Scientist: The target is a gamma-glutamylcyclotransferase family protein from Rhizobiaceae: MVEIVHVFAFGTLKKGFVLHQRGLAGAHYCGRAQTRKAYPMVIAGQWFAPMMFDEPGTGSIVSGELYELSGEMLSKLDRLESVGQPGHFRKRIELETASGNLADAFAYFKARRLAVPIYTGYLSTYDDDRFVPTERRS

The starting design is a 66-residue minibinder: NPEGLTPEERERYFEEAIELQWRLVEESLKHGGKPPEYQEMMRITPELFFKGLYRKTVETLRDFLQ

Where do they meet?

Colleague: Mainly along a target loop running from Val116 to Tyr122. The binder's first helix contributes Phe14, Ile18, Trp22, Val25, Glu26 and Leu29, and its second contributes Met42, Pro46, Phe49 and Phe50. Every structure here, and every gain, loss or tie in binding, is computed rather than measured.

Scientist: Take the start as the reference. Binder Pro46 rests against target Tyr119. What does P46Q do to affinity?

Colleague: It is predicted to lower it, so proline stays. The variant has no reliable bound structure, which leaves no contacts to explain the loss.

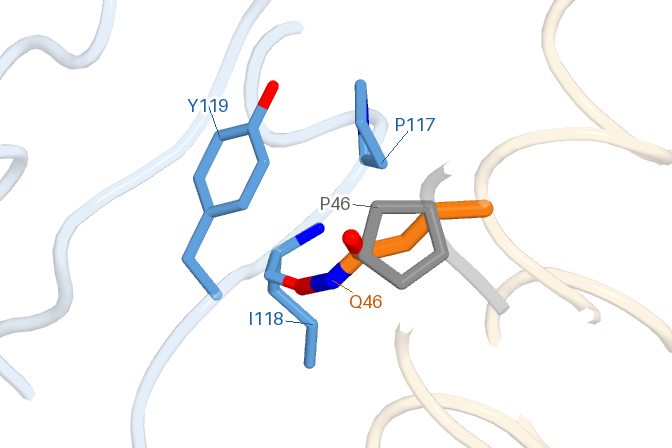
P46Q near target Pro117, Ile118 and Tyr119, with the old side chain gray, the new one orange and target residues blue. Each close-up shows one of several predicted models, with close polar atoms joined by dashes; only those that persist from model to model count as bonds in the text.

Scientist: Binder Gln21, in the first helix, only grazes target Pro117 and Ile118. Does Q21M strengthen binding?

Colleague: No, predicted binding gets weaker. The variant's placement is uncertain, and so is the cause, but a greasier side chain beside hydrophobic residues is evidently no automatic gain.

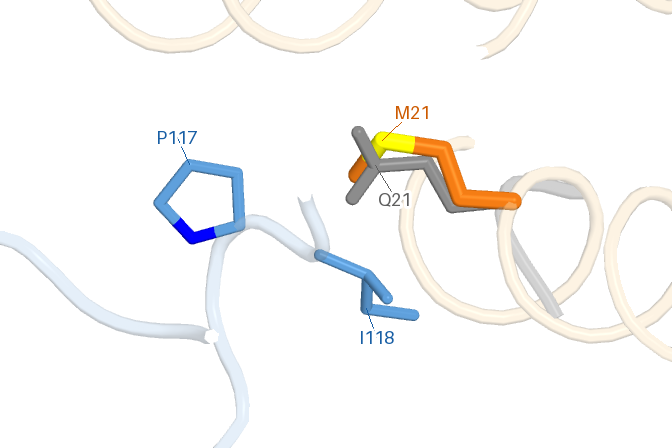
Q21M beside target Pro117 and Ile118.

Scientist: Binder Met42 lies against target Thr120 and Gly121. How would M42F change the interaction?

Colleague: It is predicted to strengthen it greatly, and this variant becomes the reference. Phe42 keeps both contacts and adds target Tyr119, while binder Gln21 gains a hydrogen bond to the backbone of target Ile118. Glycine leaves the main chain accessible, and a flat, rigid ring probably covers that stretch better than flexible methionine.

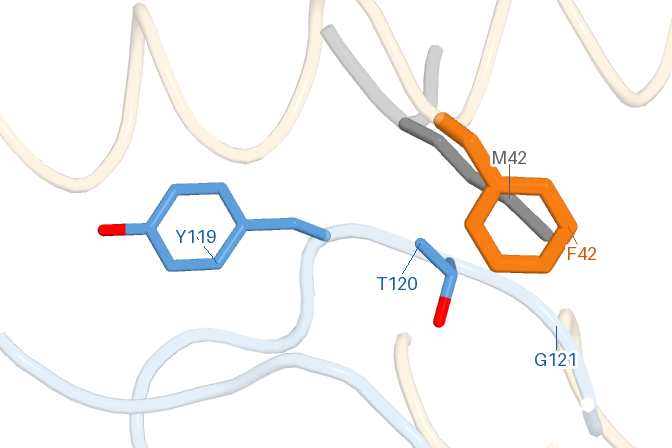
M42F with target Tyr119, Thr120 and Gly121.

Scientist: Binder Trp22 touches target Val42, Phe53, Arg112, Ala115, Ile118 and Tyr122. Is W22E a help, a hindrance, or neither?

Colleague: A major hindrance in the predictions, with no dependable bound arrangement. Glutamate presumably cannot cover this largely hydrophobic patch, and burying its charge would be costly.

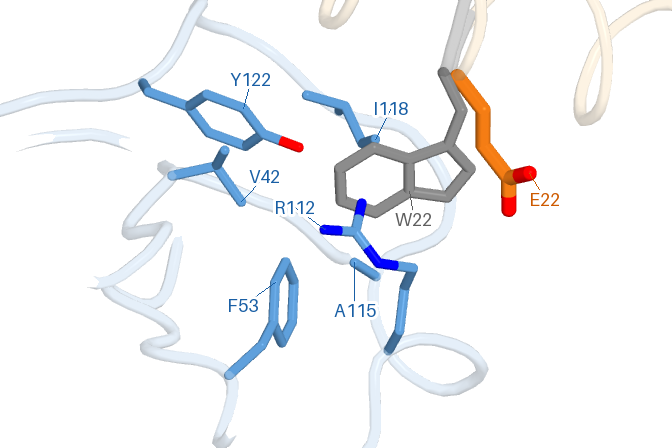
W22E among target Val42, Phe53, Arg112, Ala115, Ile118 and Tyr122.

Scientist: Could W22Y, putting a different aromatic ring on that same patch, weaken the interaction?

Colleague: Yes, it is expected to weaken it greatly, so tryptophan remains. Tyr22 hydrogen-bonds to the backbone of target Arg112 but packs only against that residue and Ile118. The new bond apparently cannot make up for the broad coverage of tryptophan's double ring.

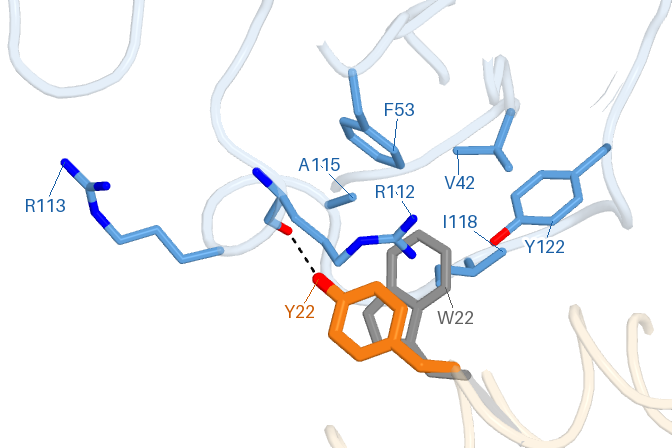
W22Y with target residues including Phe53, Arg112, Ile118 and Tyr122.

Scientist: Binder Val25 sits against target Ile118, Gly121 and Tyr122. Evaluate V25F: better binder, worse binder, or equivalent?

Colleague: A far worse binder, as modelled, and one that cannot be placed with confidence. The helix probably comes too close to the loop here to leave room for a ring.

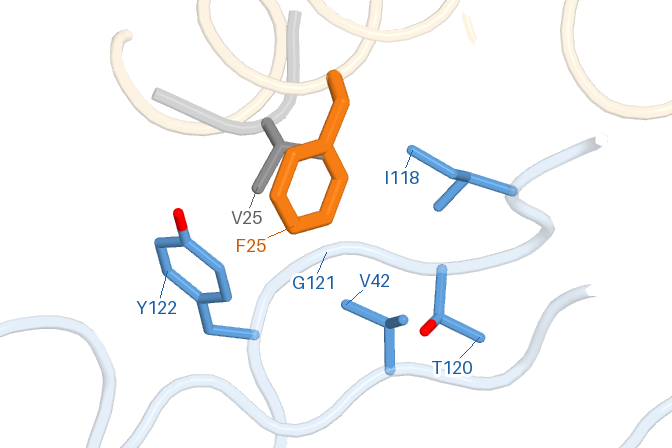
V25F near target Val42, Ile118, Gly121 and Tyr122.

Scientist: Binder Pro46 now touches target Pro117 and Tyr119. What does P46Y do to affinity?

Colleague: It lowers predicted affinity sharply. Yet Tyr46 keeps both partners, reaches target Gly45 and Phe48, and hydrogen-bonds to the Gly45 backbone, while binder Gln21 gains packing against target Ile118. These contacts don't explain the loss. Proline's compact shape or backbone constraint may matter more than reach.

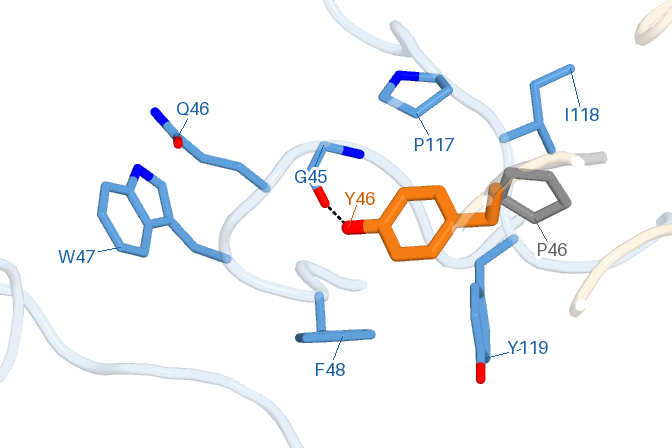
P46Y with target Gly45, Phe48, Pro117 and Tyr119.

Scientist: Does P46I, a branched aliphatic side chain by the same target Pro117 and Tyr119, strengthen binding?

Colleague: No, computed binding gets much weaker, and no trustworthy pose emerges. Hydrophobic character alone seems unable to replace proline.

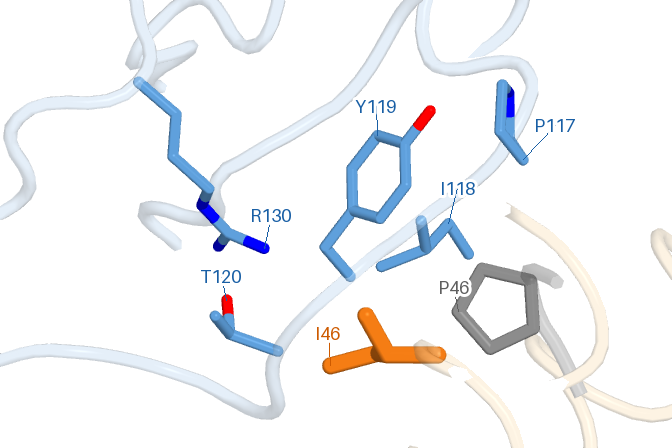
P46I near target Pro117, Ile118, Tyr119 and Thr120.

Scientist: In the reference, binder Phe50 contacts only target Gln46. How would F50K change the interaction?

Colleague: It would strengthen it greatly, by prediction, making M42F+F50K the reference. Lys50 lies along target Pro117 and Tyr119, and binder Pro46 gains contact with target Ile118. Lysine's hydrocarbon stem can pack while its charged tip stays in water, so it may fit this loop more easily than phenylalanine does.

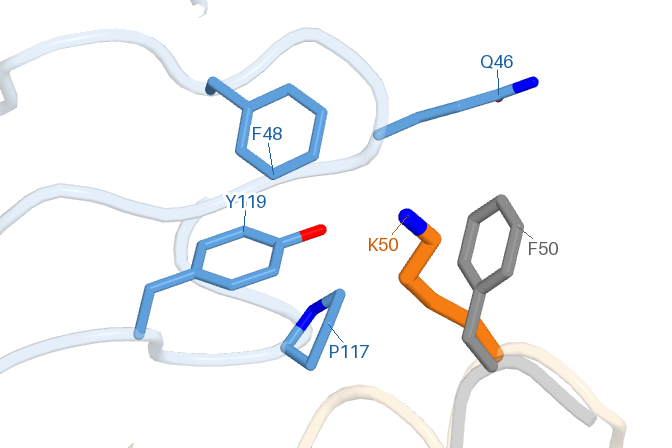
F50K with target Gln46, Phe48, Pro117 and Tyr119.

Scientist: Binder Val25 still meets target Ile118, Gly121 and Tyr122. Could V25W weaken the interaction?

Colleague: Yes, the predicted loss is large. There is no reliable structure of the complex, but as with phenylalanine, crowding is the likely cause.

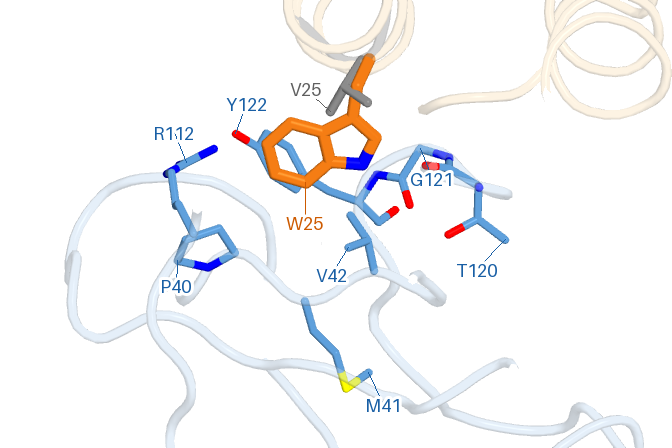
V25W laid onto the earlier design's pose, near target Val42, Arg112, Gly121 and Tyr122.

Scientist: Binder Lys50 runs along target Pro117 and Tyr119. What is your verdict on K50M: help, hindrance, or neither?

Colleague: Neither, really, in the predictions, so lysine stays. Met50 keeps target Pro117 and trades Tyr119 for Gln46, while binder Phe14 picks up target Val116. That suggests the positive charge is not essential.

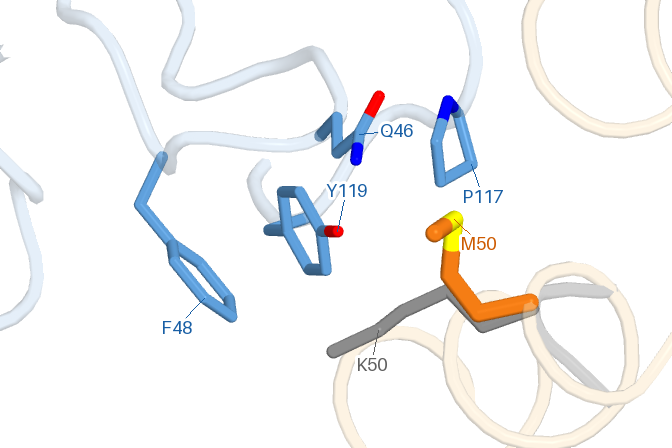
K50M beside target Gln46, Phe48, Pro117 and Tyr119.

Scientist: Binder Phe49 covers target Val116 and Pro117. Is F49L better, worse, or equivalent?

Colleague: Equivalent, as computed, and the reference is unchanged. Leu49 touches only Pro117. Binder Phe14 gains target Val116, and binder Pro46 loses target Ile118. A smaller hydrophobic residue seems sufficient, perhaps because Val116 is still covered.

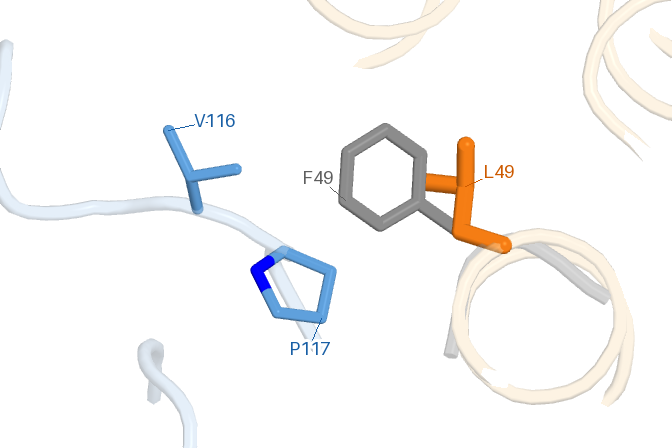
F49L against target Val116 and Pro117.

Scientist: Binder Leu29 leans on target Tyr122. What does L29H do to affinity?

Colleague: It raises predicted affinity, and M42F+F50K+L29H becomes the reference. His29 keeps the Tyr122 contact, touches target Gly59 and hydrogen-bonds to its backbone. Histidine's ring can both pack and form polar bonds, which probably anchors the helix to a second target loop.

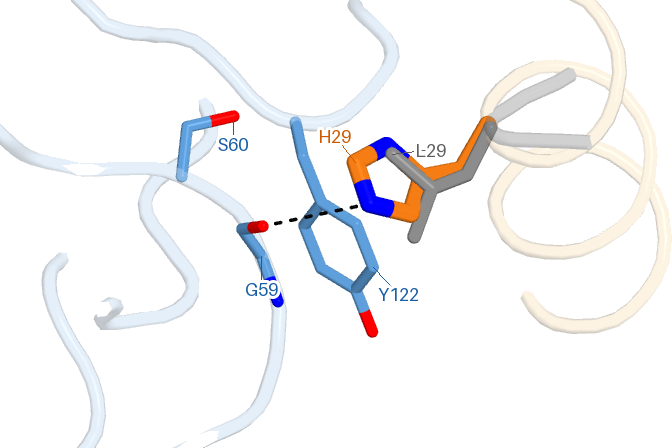
L29H with target Gly59, Ser60 and Tyr122.

Scientist: Binder Ile18 touches target Val116. Does I18V strengthen binding?

Colleague: No, modelled binding stays about the same, and isoleucine is kept. Val18 still reaches Val116, so the extra carbon appears to contribute little.

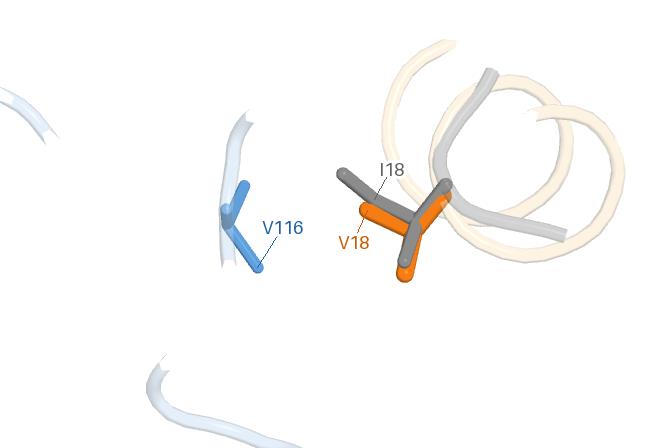
I18V beside target Val116.

Scientist: Binder Pro46 now contacts target Pro117, Ile118 and Tyr119. How would P46I change the interaction in this reference?

Colleague: It is predicted to weaken it greatly. Ile46 keeps Ile118 and Tyr119 but loses Pro117. Binder Gln21 and Lys50 also lose target Pro117, and Lys50 leaves Tyr119, although binder Phe14 and Trp22 gain target Val116 and Tyr122 respectively. Proline may set a local shape that lets its neighbors seat properly, which would fit all its replacements faring badly.

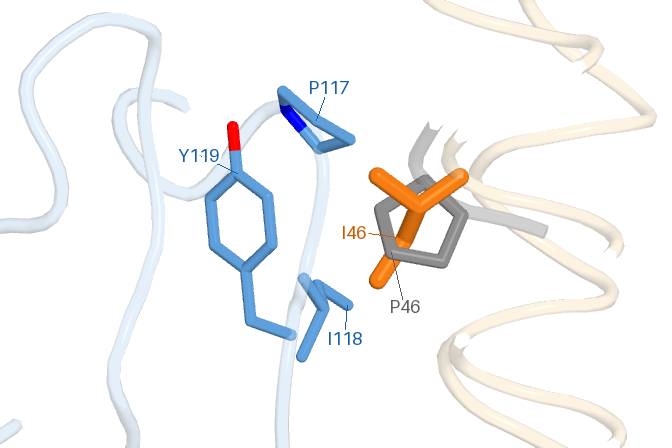
P46I against target Pro117, Ile118 and Tyr119.

Scientist: Binder Gln21 touches target Pro117 and hydrogen-bonds to the Ile118 backbone. Is Q21R a help, a hindrance, or neither?

Colleague: A predicted hindrance. Arg21 keeps the hydrogen bond and packs against Ile118, but leaves Pro117, and binder Pro46 loses target Ile118. The longer, charged side chain may disturb the fit along the loop.

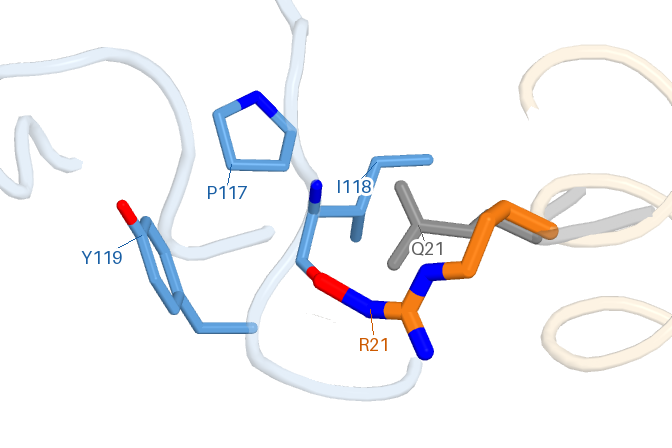
Q21R near target Pro117, Ile118 and Tyr119.

Scientist: Binder Lys50 still lies on target Pro117 and Tyr119. Could K50H weaken the interaction?

Colleague: Unlikely; it is expected to stay similar, so lysine remains. His50 keeps both contacts and hydrogen-bonds to Tyr119. Binder Phe14 and Trp22 gain target Val116 and Val42, while binder Gln21 and Pro46 lose target Pro117 and Ile118, respectively. The changes may cancel out.

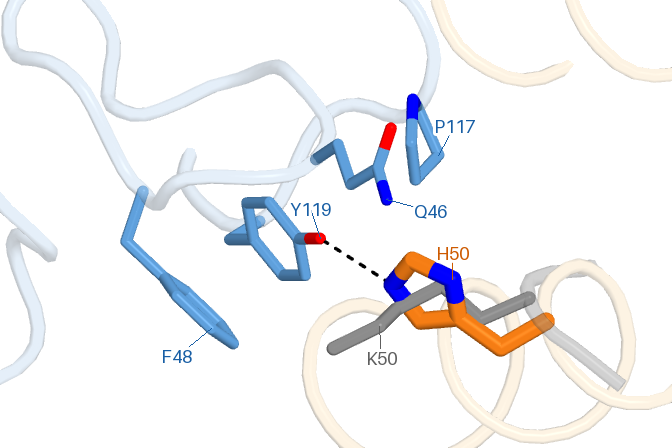
K50H with target Gln46, Phe48, Pro117 and Tyr119.

Scientist: Return to binder Gln21, with its contact to target Pro117 and its bond to the Ile118 backbone. Evaluate Q21Y: better, worse, or equivalent?

Colleague: Equivalent by prediction, so glutamine stays. Tyr21 gives up the bond but spreads over target Val116, Pro117 and Ile118. Binder Phe14 gains target Val116, and binder Trp22 gains target Val42 and a hydrogen bond to the Arg112 backbone. However, binder Val25 loses target Gly121, and binder His29 loses its hold on target Gly59. Gains in one part of the helix seem to offset losses further along.

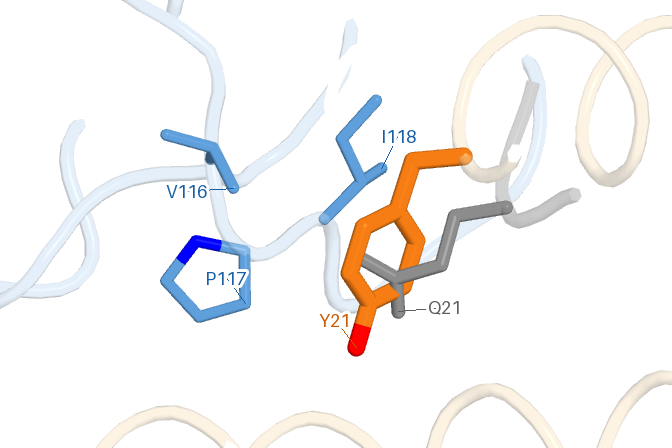
Q21Y beside target Val116, Pro117 and Ile118.

Scientist: Binder Ile18 has target Val116 as its partner. What does I18L do to affinity?

Colleague: Nothing meaningful; predicted affinity holds steady, and the mutation is not carried forward. Leu18 also touches Val116, suggesting that the exact aliphatic shape matters little.

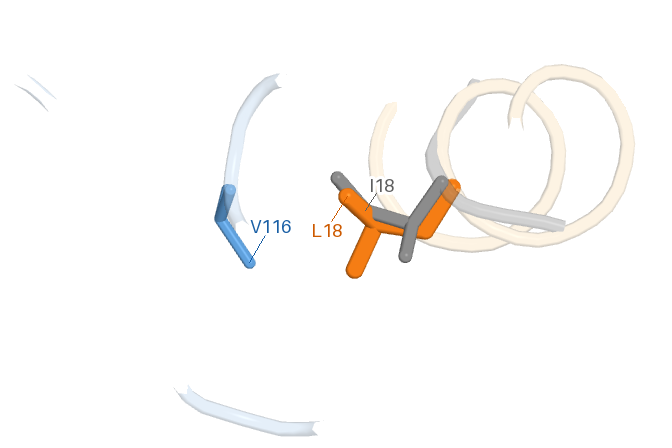
I18L against target Val116.

Scientist: Which design is best overall?

Colleague: M42F+F50K+L29H, which has a confidently modelled interface and is predicted to bind far better than the start: NPEGLTPEERERYFEEAIELQWRLVEESHKHGGKPPEYQEMFRITPELFKKGLYRKTVETLRDFLQ

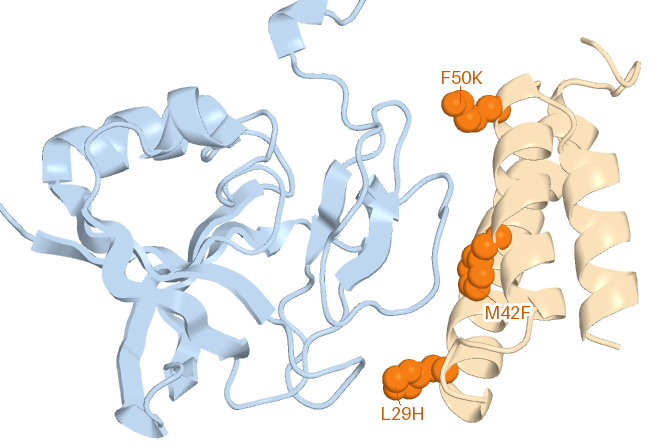
The whole final complex, with the target pale blue, the binder pale orange and the side chains changed by M42F+F50K+L29H as orange spheres.

Scientist: So what does this target want from a binder?

Colleague: The predictions favor a close fit along the target loop from Val116 to Tyr122. On the binder's first helix, that means tryptophan at 22 for the patch around target Phe53 and Ile118, compact valine at 25 over target Gly121, and histidine at 29 bridging target Tyr122 and the Gly59 backbone. Binder Glu26 also hydrogen-bonds to target Tyr122, though no variant tests its importance.

On the second helix, they favor phenylalanine at 42 across target Tyr119 to Gly121, proline at 46, and a residue at 50 that reaches target Pro117, with lysine, methionine and histidine performing alike. There is latitude elsewhere in the binder too: isoleucine, valine or leucine at 18, phenylalanine or leucine at 49, and glutamine or tyrosine at 21.

They disfavor large aromatics at 25, smaller substitutes for Trp22, replacing Pro46, methionine or arginine at 21, and phenylalanine at 50. An added hydrogen bond or contact appears to pay off only when the surrounding fit is preserved.